# Antibody Fv variants against FAD assembly factor SdhE

The target is FAD assembly factor SdhE: MNDDSSAAAAQRKRLYWHSRRGMWELDLLLIPFLEARYDDLEASDQAAFRALLEEEDQDLFAWMMRREWPEDPERRRIVQMIVEHAESTDNDSRRAL

The starting Fv, with each chain numbered sequentially: VH: EVQLVQSGAEVKKPGESLKISCKGSGYDFTTDSIGWVRQMPGKGLEWMGIILPAYSYSRYSPSFQGQVTISADKSITTAYLQWSSLKASDTAMYYCARRNEERFSNGLDLWGQGTLVTVSS VL: DIVMTQTPLSSPVTLGQPASISCRSSQSLVNRYGKNELSWLQQRPGQPPRLLIYEASKRDSGVPDRFSGSGAGTDFTLKISRVEAEDVGVYYCMQGLESPATFGGGTKVEIK

Modelled complex:
């Protein structure tokens, strides 16, 4: 129990560091997805997310801003999940005055 | 011409609502984020928050979370800053600014002309 | 929040002489690609801010080469090699590495 929690925490820190691209548009899409969805993904989707983070920022930007679509089916699946999260999350319900 | 044009100066009383605008033109409004910056009279610059218009997705500086609403309408290439109940301490110049065209730098290369908001009894 | 500290607060300078402005951040501004997320802005009297320098040392389009940025990590400098009358205004550094973005307190450059 404690070892699993510690390993998960260490992995989460690495994922956060890799998800933080330093470009505001990418950070606004990748980090909220990581925080809200990653732990509940099936193992294959978790692996796809980790693989996605190895892509170049130019490709990530084109996919996340819906200018291109990945050719690889596993890339398409995880990108679609991220885009759908951004579209379906509480954008209008985030912190109202 | 690539520009951000803000709505005109406002004179308001405490407790009133206000929505000011920032219209982008001459570029693809959905490719970049728009930030809002406050400058109180005689003071420096303060980051208020940011919106990604492609998703209407906003994130706020902690000091401004719950104090203002940042929104956008991409069909008219416009971002907004809104108060539900103004305070005298909201008296300031408000700027919108775009993250620059160089996609991997967070520099703000394009700025609106500013909207002066004066809140007084 | 990353604290940005600028010095001096005011820099009176004779026309044609150099000016140097310092910005210090409370933590490193180096991103995962080894680049410094530090910008310099110029605000002339009565005008909105204008981007001068991004990535610590790169001039924005249309910025005269008398403006140069240097530094890395936590220490950054903006230099104006020969100050002209149009350079009067307040200069701000800004970090774009972490949310929220934060600004230095500003340095007023003025003639004489």
């Amino acid at each position: 129990m404690n070892d699993d929690s510690s390993a998960a925490a260490a992995q989460r820190k690495r994922l956060y560091w890799h998800s933080r691209r330093g470009m505001w548009e990418l950070d606004l899409l990748l980090i909220p997805f990581l925080e809200a969805r990653y732990d509940d993904l099936e193992a294959s989707d978790q692996a796809a997310f980790r693989a996605l983070l190895e892509e170049e920022d130019q490709d990530l930007f084109a996919w996340m801003m819906r200018r291109e679509w990945p050719e690889d089916p596993e890339r398409r699946r995880i990108v679609q999940m991220i885009v759908e999260h951004a579209e379906s999350t509480d954008n209008d319900s985030r912190r109202a005055l | 011409e690539v520009q951000l044009v803000q709505s005109g100066a406002e004179v308001k009383k405490p407790g009133e609502s206000l929505k000011i605008s920032c219209k982008g033109s001459g570029y693809d409004f959905t490719t970049d984020s728009i930030g809002w910056v406050r400058q109180m009279p005689g003071k420096g610059l303060e980051w208020m928050g940011i919106i990604l218009p492609a998703y209407s997705y906003s994130r706020y500086s902690p000091s401004f979370q719950g104090q203002v609403t940042i929104s956008a309408d991409k069909s008219i290439t416009t971002a907004y800053l809104q108060w539900s109940s103004l305070k005298a301490s909201d008296t300031a110049m408000y700027y919108c600014a775009r993250r620059n065209e160089e996609r991997f730098s967070n520099g703000l290369d394009l700025w609106g002309q500013g909207t002066l908001v004066t809140v007084s009894s | 929040d990353i604290v940005m500290t600028q010095t001096p607060l005011s820099s009176p300078v004779t026309l044609g002489q150099p000016a140097s402005i310092s910005c210090r951040s409370s933590q490193s501004l180096v991103n995962r690609y080894g680049k410094n997320e530090l910008s310099w802005l110029q605000q002339r009297p009565g005008q909105p801010p204008r981007l001068l320098i991004y990535e610590a040392s790169k001039r924005d389009s249309g910025v005269p080469d008398r403006f140069s940025g240097s530094g890395a990590g936590t220490d950054f400098t903006l230099k104006i090699s020969r100050v002209e009358a149009e350079d009067v205004g307040v200069y701000y550094c800004m970090q774009g590495l972490e949310s929220p973005a934060t600004f230095g307190g500003g340095t007023k450059v003025e003639i004489k």

All structures and changes in binding described here are predictions, not measurements.

## The CDR1 loops and heavy CDR2 and CDR3

What heavy p.Tyr57Trp and light p.Arg32Asn together produce is weaker predicted binding than the starting design, which remains the baseline. The tryptophan reaches target Thr89 but gives up the tyrosine's contact with target Leu28 and hydrogen bond to Arg94. Light Asn32 forms new hydrogen bonds to target Trp17 and the Arg20 backbone, apparently without compensating.

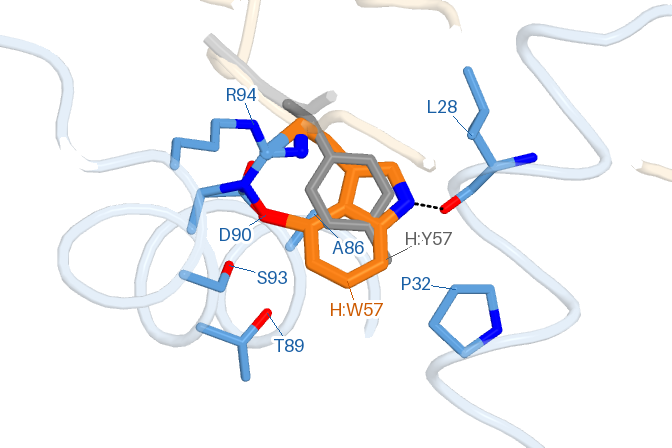
Heavy p.Tyr57Trp near target Leu28, Pro32 and Arg94, with the old side chain gray, the new one orange and target residues blue. Only one of the repeated predictions is pictured each time, with dashes for its possible hydrogen bonds; the discussion ignores those that don't recur across predictions.

In models of the complex, the heavy p.Thr31Glu variant binds about as favorably as the baseline. The glutamate adds a salt bridge to target Arg67 and meets Phe61, gains perhaps offset by the cost of desolvating a charge. It is not retained.

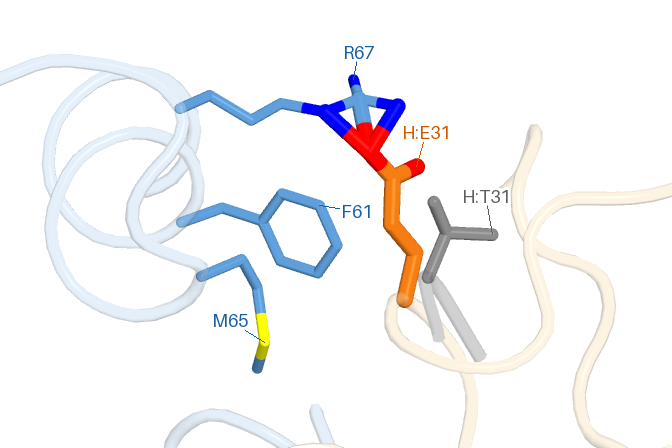
Heavy p.Thr31Glu beside target Phe61, Met65 and Arg67.

Consider heavy p.Thr31Trp with light p.Tyr33His. Predicted affinity is essentially unchanged, and the baseline stands. The tryptophan also reaches target Phe61, while the histidine preserves a hydrogen bond to target Asp57. Heavy position 31 seems to tolerate very different side chains.

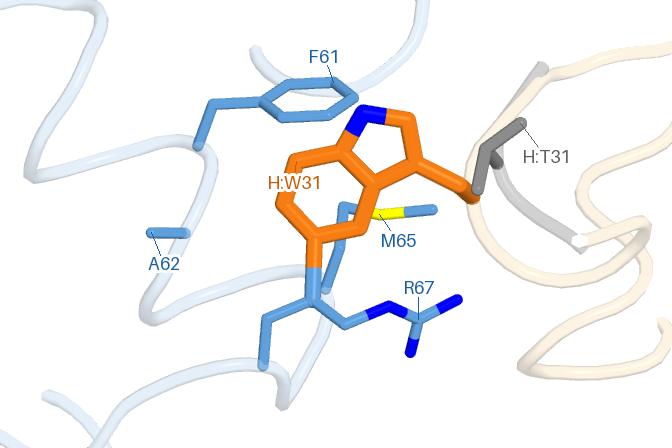
Heavy p.Thr31Trp beside target Phe61, Met65 and Arg67.

When it comes to heavy p.Arg59Tyr with heavy p.Arg99Met, modelled binding gets worse, and both are dropped. The tyrosine maintains contact with target Leu28. The methionine still meets target Trp24 but loses Met23 and the salt bridge to Glu25, the likelier source of the decline.

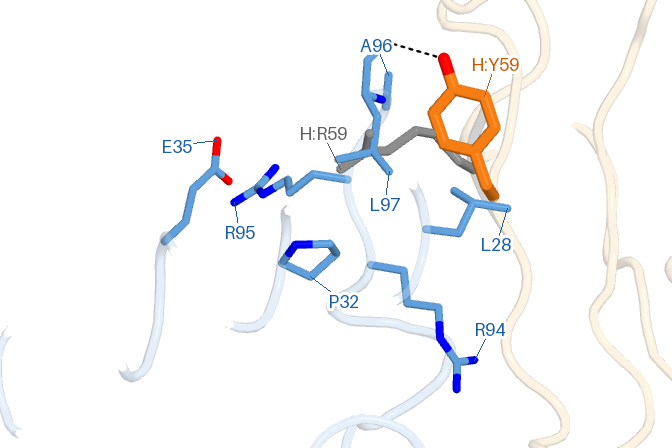
Heavy p.Arg59Tyr near target Leu28 and Arg95.

The mutations heavy p.Arg99Val and light p.Tyr33Asp together spare predicted affinity, though neither is kept. The salt bridge to target Glu25 disappears, and light Asp33 lies near the similarly charged target Glu56. However, the Fv shifts and heavy Asp32 pairs with target Arg67, which may offset these costs.

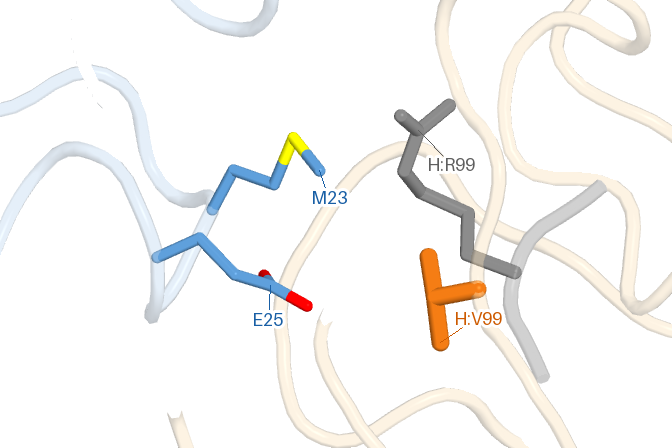
Heavy p.Arg99Val near target Met23 and Glu25, with the old binder laid onto the new pose.

The heavy p.Asp32Gln variant, set against the baseline, is a stronger predicted binder and replaces it. The aspartate holds a negative charge near target Glu25, whereas the neutral glutamine only grazes that residue, so relief of repulsion is the probable benefit. Neighboring heavy Thr31 also gains a hydrogen bond to target Arg67.

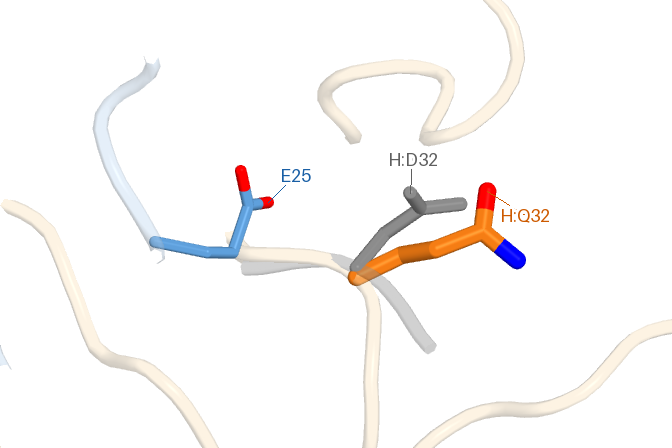
Heavy p.Asp32Gln beside target Glu25.

## Around target Trp24 and Leu28

Heavy p.Asn106Leu with light p.Glu98Gln produces weaker computed binding and is discarded. Leucine still lies against target Trp24, but its side chain cannot reproduce the asparagine's hydrogen bonds to the backbone of target Gly22 and Trp24. Light position 98 makes little contact either way, pointing to the heavy mutation as the cause.

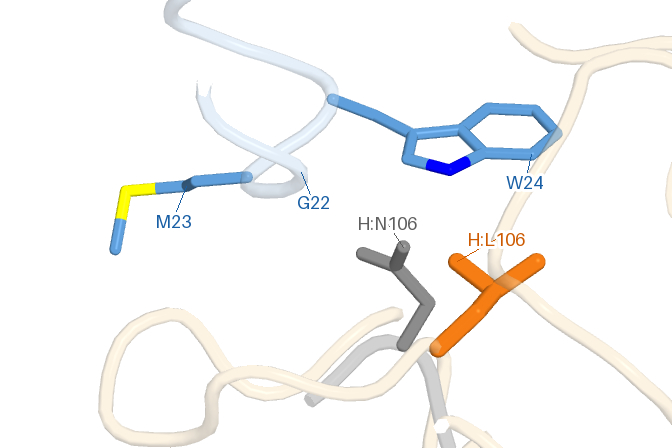
Heavy p.Asn106Leu beside target Gly22, Met23 and Trp24.

In the modelled complex, the variant combining heavy p.Tyr57Phe and heavy p.Ser58Ala binds about as favorably as the baseline, which stays in place. Phenylalanine keeps contact with target Leu28, Leu29 and Ala86, and the alanine's backbone hydrogen-bonds to target Asn91. The tyrosine hydroxyl appears dispensable in this setting.

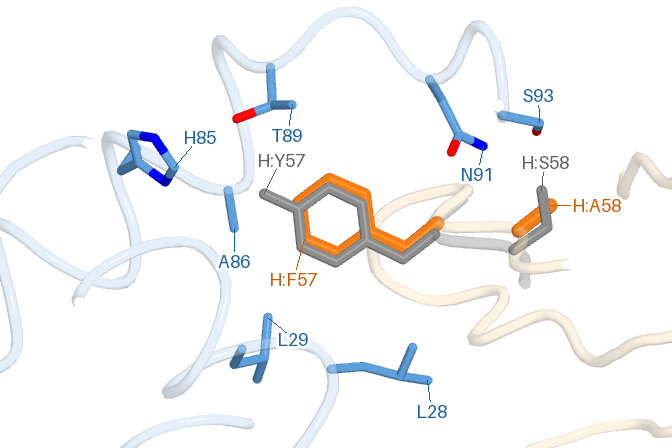
Heavy p.Tyr57Phe and p.Ser58Ala near target Leu28, Leu29, Ala86 and Asn91.

Consider next heavy p.Ile50Leu with heavy p.Arg99Ile. Predicted affinity is sharply lowered, and the pair is rejected. Both new residues touch target Trp24, but the salt bridge to Glu25 is gone and heavy Leu108 loses its own contact with target Trp24. Hydrophobic contact seems a poor substitute for the charge pair, although the leucine may also disturb packing.

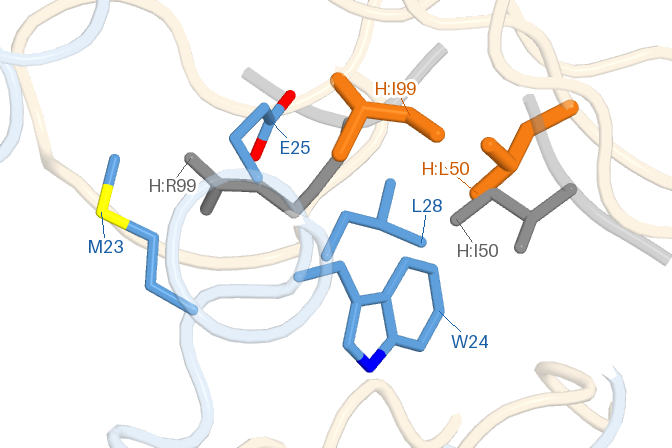
Heavy p.Arg99Ile and p.Ile50Leu near target Met23, Trp24, Glu25 and Leu28.

## Target Trp17 to Glu25, and Met65

With heavy p.Ala54Ile and light p.Arg32Tyr, predicted binding gets better, and both enter the baseline. Isoleucine rests against target Met65 and Arg66, where alanine scarcely reaches. The tyrosine keeps contact with target Trp17, hydrogen-bonds to His18 and removes a positive charge from beside target Arg21. Either mutation could account for the gain.

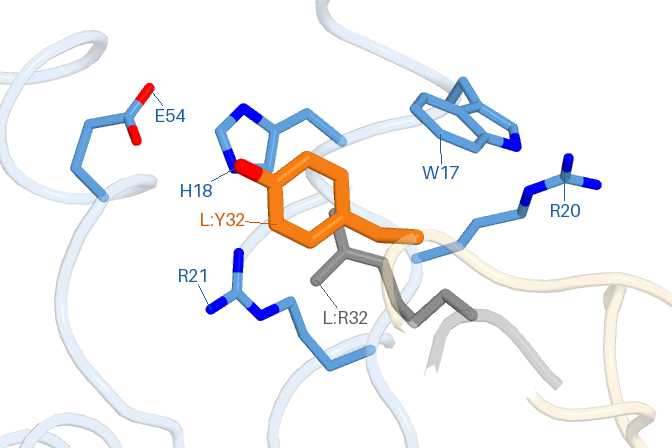
Light p.Arg32Tyr near target Trp17, His18 and Arg21.

The combination of heavy p.Arg99Val and light p.Tyr32Ala severely compromises predicted affinity and is not kept. Valine forfeits the salt bridge to target Glu25, and alanine is too short to hold target Trp17 and His18. The Fv shifts again, but here its new contacts apparently cannot make up for losses at both sites.

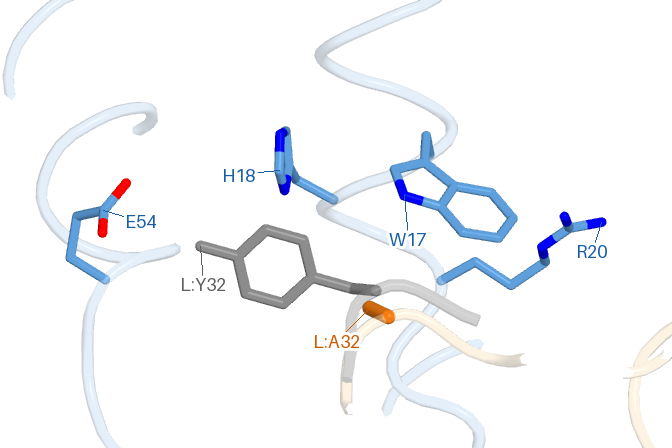
Light p.Tyr32Ala near target Trp17, His18 and Arg20.

The heavy p.Ser33Gly variant is a weaker predicted binder than the baseline and is set aside. Glycine keeps the backbone hydrogen bond to target Glu25 but loses the serine's side-chain bond and packing. This suggests that the hydroxyl matters, though added backbone flexibility may contribute.

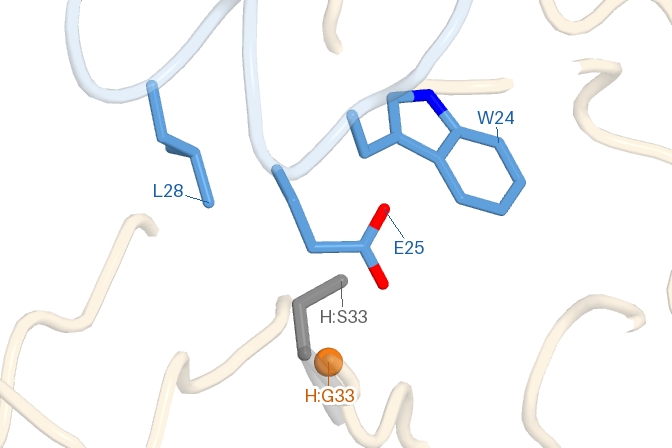
Heavy p.Ser33Gly near target Trp24, Glu25 and Leu28.

What heavy p.Leu52Lys and heavy p.Arg99His produce is much weaker predicted binding, so the baseline holds. The variant cannot be placed reliably on the target, leaving no new contacts to interpret. Plausibly, lysine is ill suited to the nonpolar target Leu29 and Met65, and the mostly neutral histidine cannot replace the salt bridge to target Glu25.

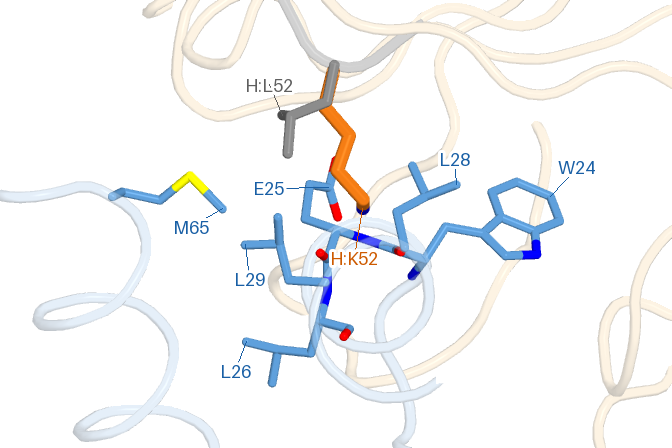
Heavy p.Leu52Lys near target Glu25, Leu29 and Met65, with the variant laid onto the baseline pose.

## Heavy CDR1 and CDR2 and the light-chain loops

When modelled with the target, the variant carrying heavy p.Ser56Asp and light p.Tyr32Arg binds about as favorably as the baseline and is not adopted. Heavy position 56 makes only marginal contact in either form. The arginine again approaches target Arg21, but it also contacts Trp17 and hydrogen-bonds to His18. This cautions against crediting the earlier gain to light Tyr32 alone.

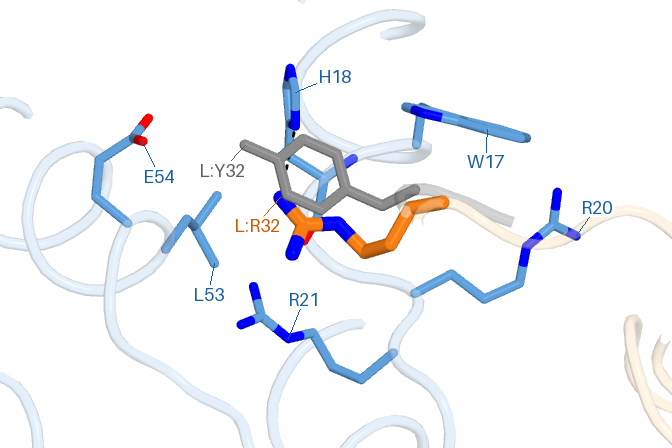
Light p.Tyr32Arg near target Trp17, His18 and Arg21.

Consider heavy p.Asp28Glu with light p.Ser99Leu. Predicted affinity is raised, and both are carried forward. The serine has no stable contact, whereas leucine settles against target Trp24 and Leu28. Because heavy position 28 loses a salt bridge to target Arg67, the added hydrophobic burial is the likelier cause, though it is not tested alone.

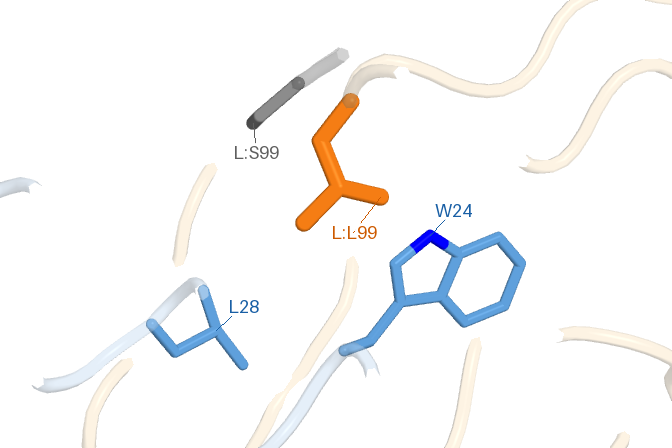
Light p.Ser99Leu beside target Trp24 and Leu28.

As for heavy p.Ile54Leu, computed binding stays about where it is, and isoleucine is retained. Both isomers contact target Met65, suggesting that branching matters little here. The hydrogen bond from light Tyr32 to target His18 disappears without evident cost.

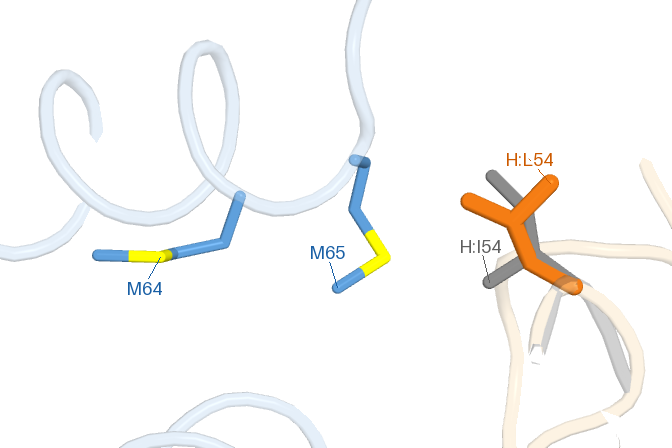
Heavy p.Ile54Leu beside target Met64 and Met65.

## The whole interface

The best design carries heavy p.Asp28Glu, p.Asp32Gln and p.Ala54Ile with light p.Arg32Tyr and p.Ser99Leu. It has a confidently modelled interface and is predicted to bind far better than the starting Fv.

Its sequence: VH: EVQLVQSGAEVKKPGESLKISCKGSGYEFTTQSIGWVRQMPGKGLEWMGIILPIYSYSRYSPSFQGQVTISADKSITTAYLQWSSLKASDTAMYYCARRNEERFSNGLDLWGQGTLVTVSS VL: DIVMTQTPLSSPVTLGQPASISCRSSQSLVNYYGKNELSWLQQRPGQPPRLLIYEASKRDSGVPDRFSGSGAGTDFTLKISRVEAEDVGVYYCMQGLELPATFGGGTKVEIK

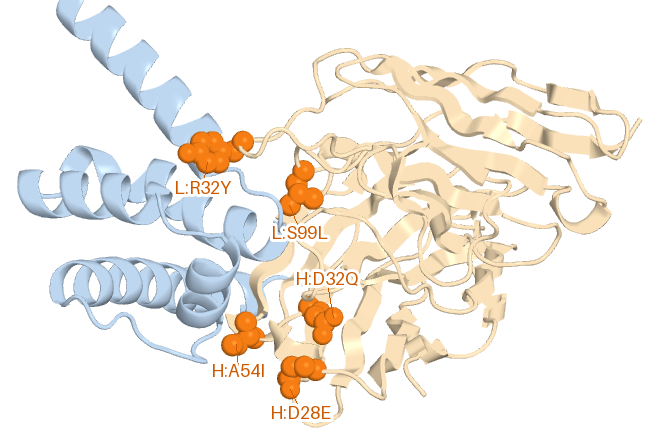
The final complex, with the target pale blue, the binder pale orange and side chains that differ from the start as orange spheres.

The predictions favor a binder that covers target Trp24 and Leu28 with nonpolar side chains, supplied here by heavy Trp47, Ile50 and Leu108 and light Leu99. Aliphatic residues at heavy 52 and 54 extend this cover to target Met65, while heavy Tyr55 and a tyrosine or phenylalanine at heavy 57 lie against the adjoining helices.

They also favor polar partners for target Glu25: a hydroxyl at heavy 33 and arginine at heavy 99, with a neutral neighbor at heavy 32. Heavy Asn106 suits the backbone at target Trp24, and tyrosine or arginine at light 32 suits target Trp17 and His18. Heavy 31 is permissive.

The models disfavor aspartate at heavy 32 and glycine at heavy 33. On evidence from paired mutations only, they also argue against tryptophan at heavy 57, lysine at heavy 52 and leucine at heavy 106. Replacing heavy Arg99, likewise never tested alone, is best avoided: predicted binding falls in every such variant except one, in which the Fv shifts and forms another salt bridge.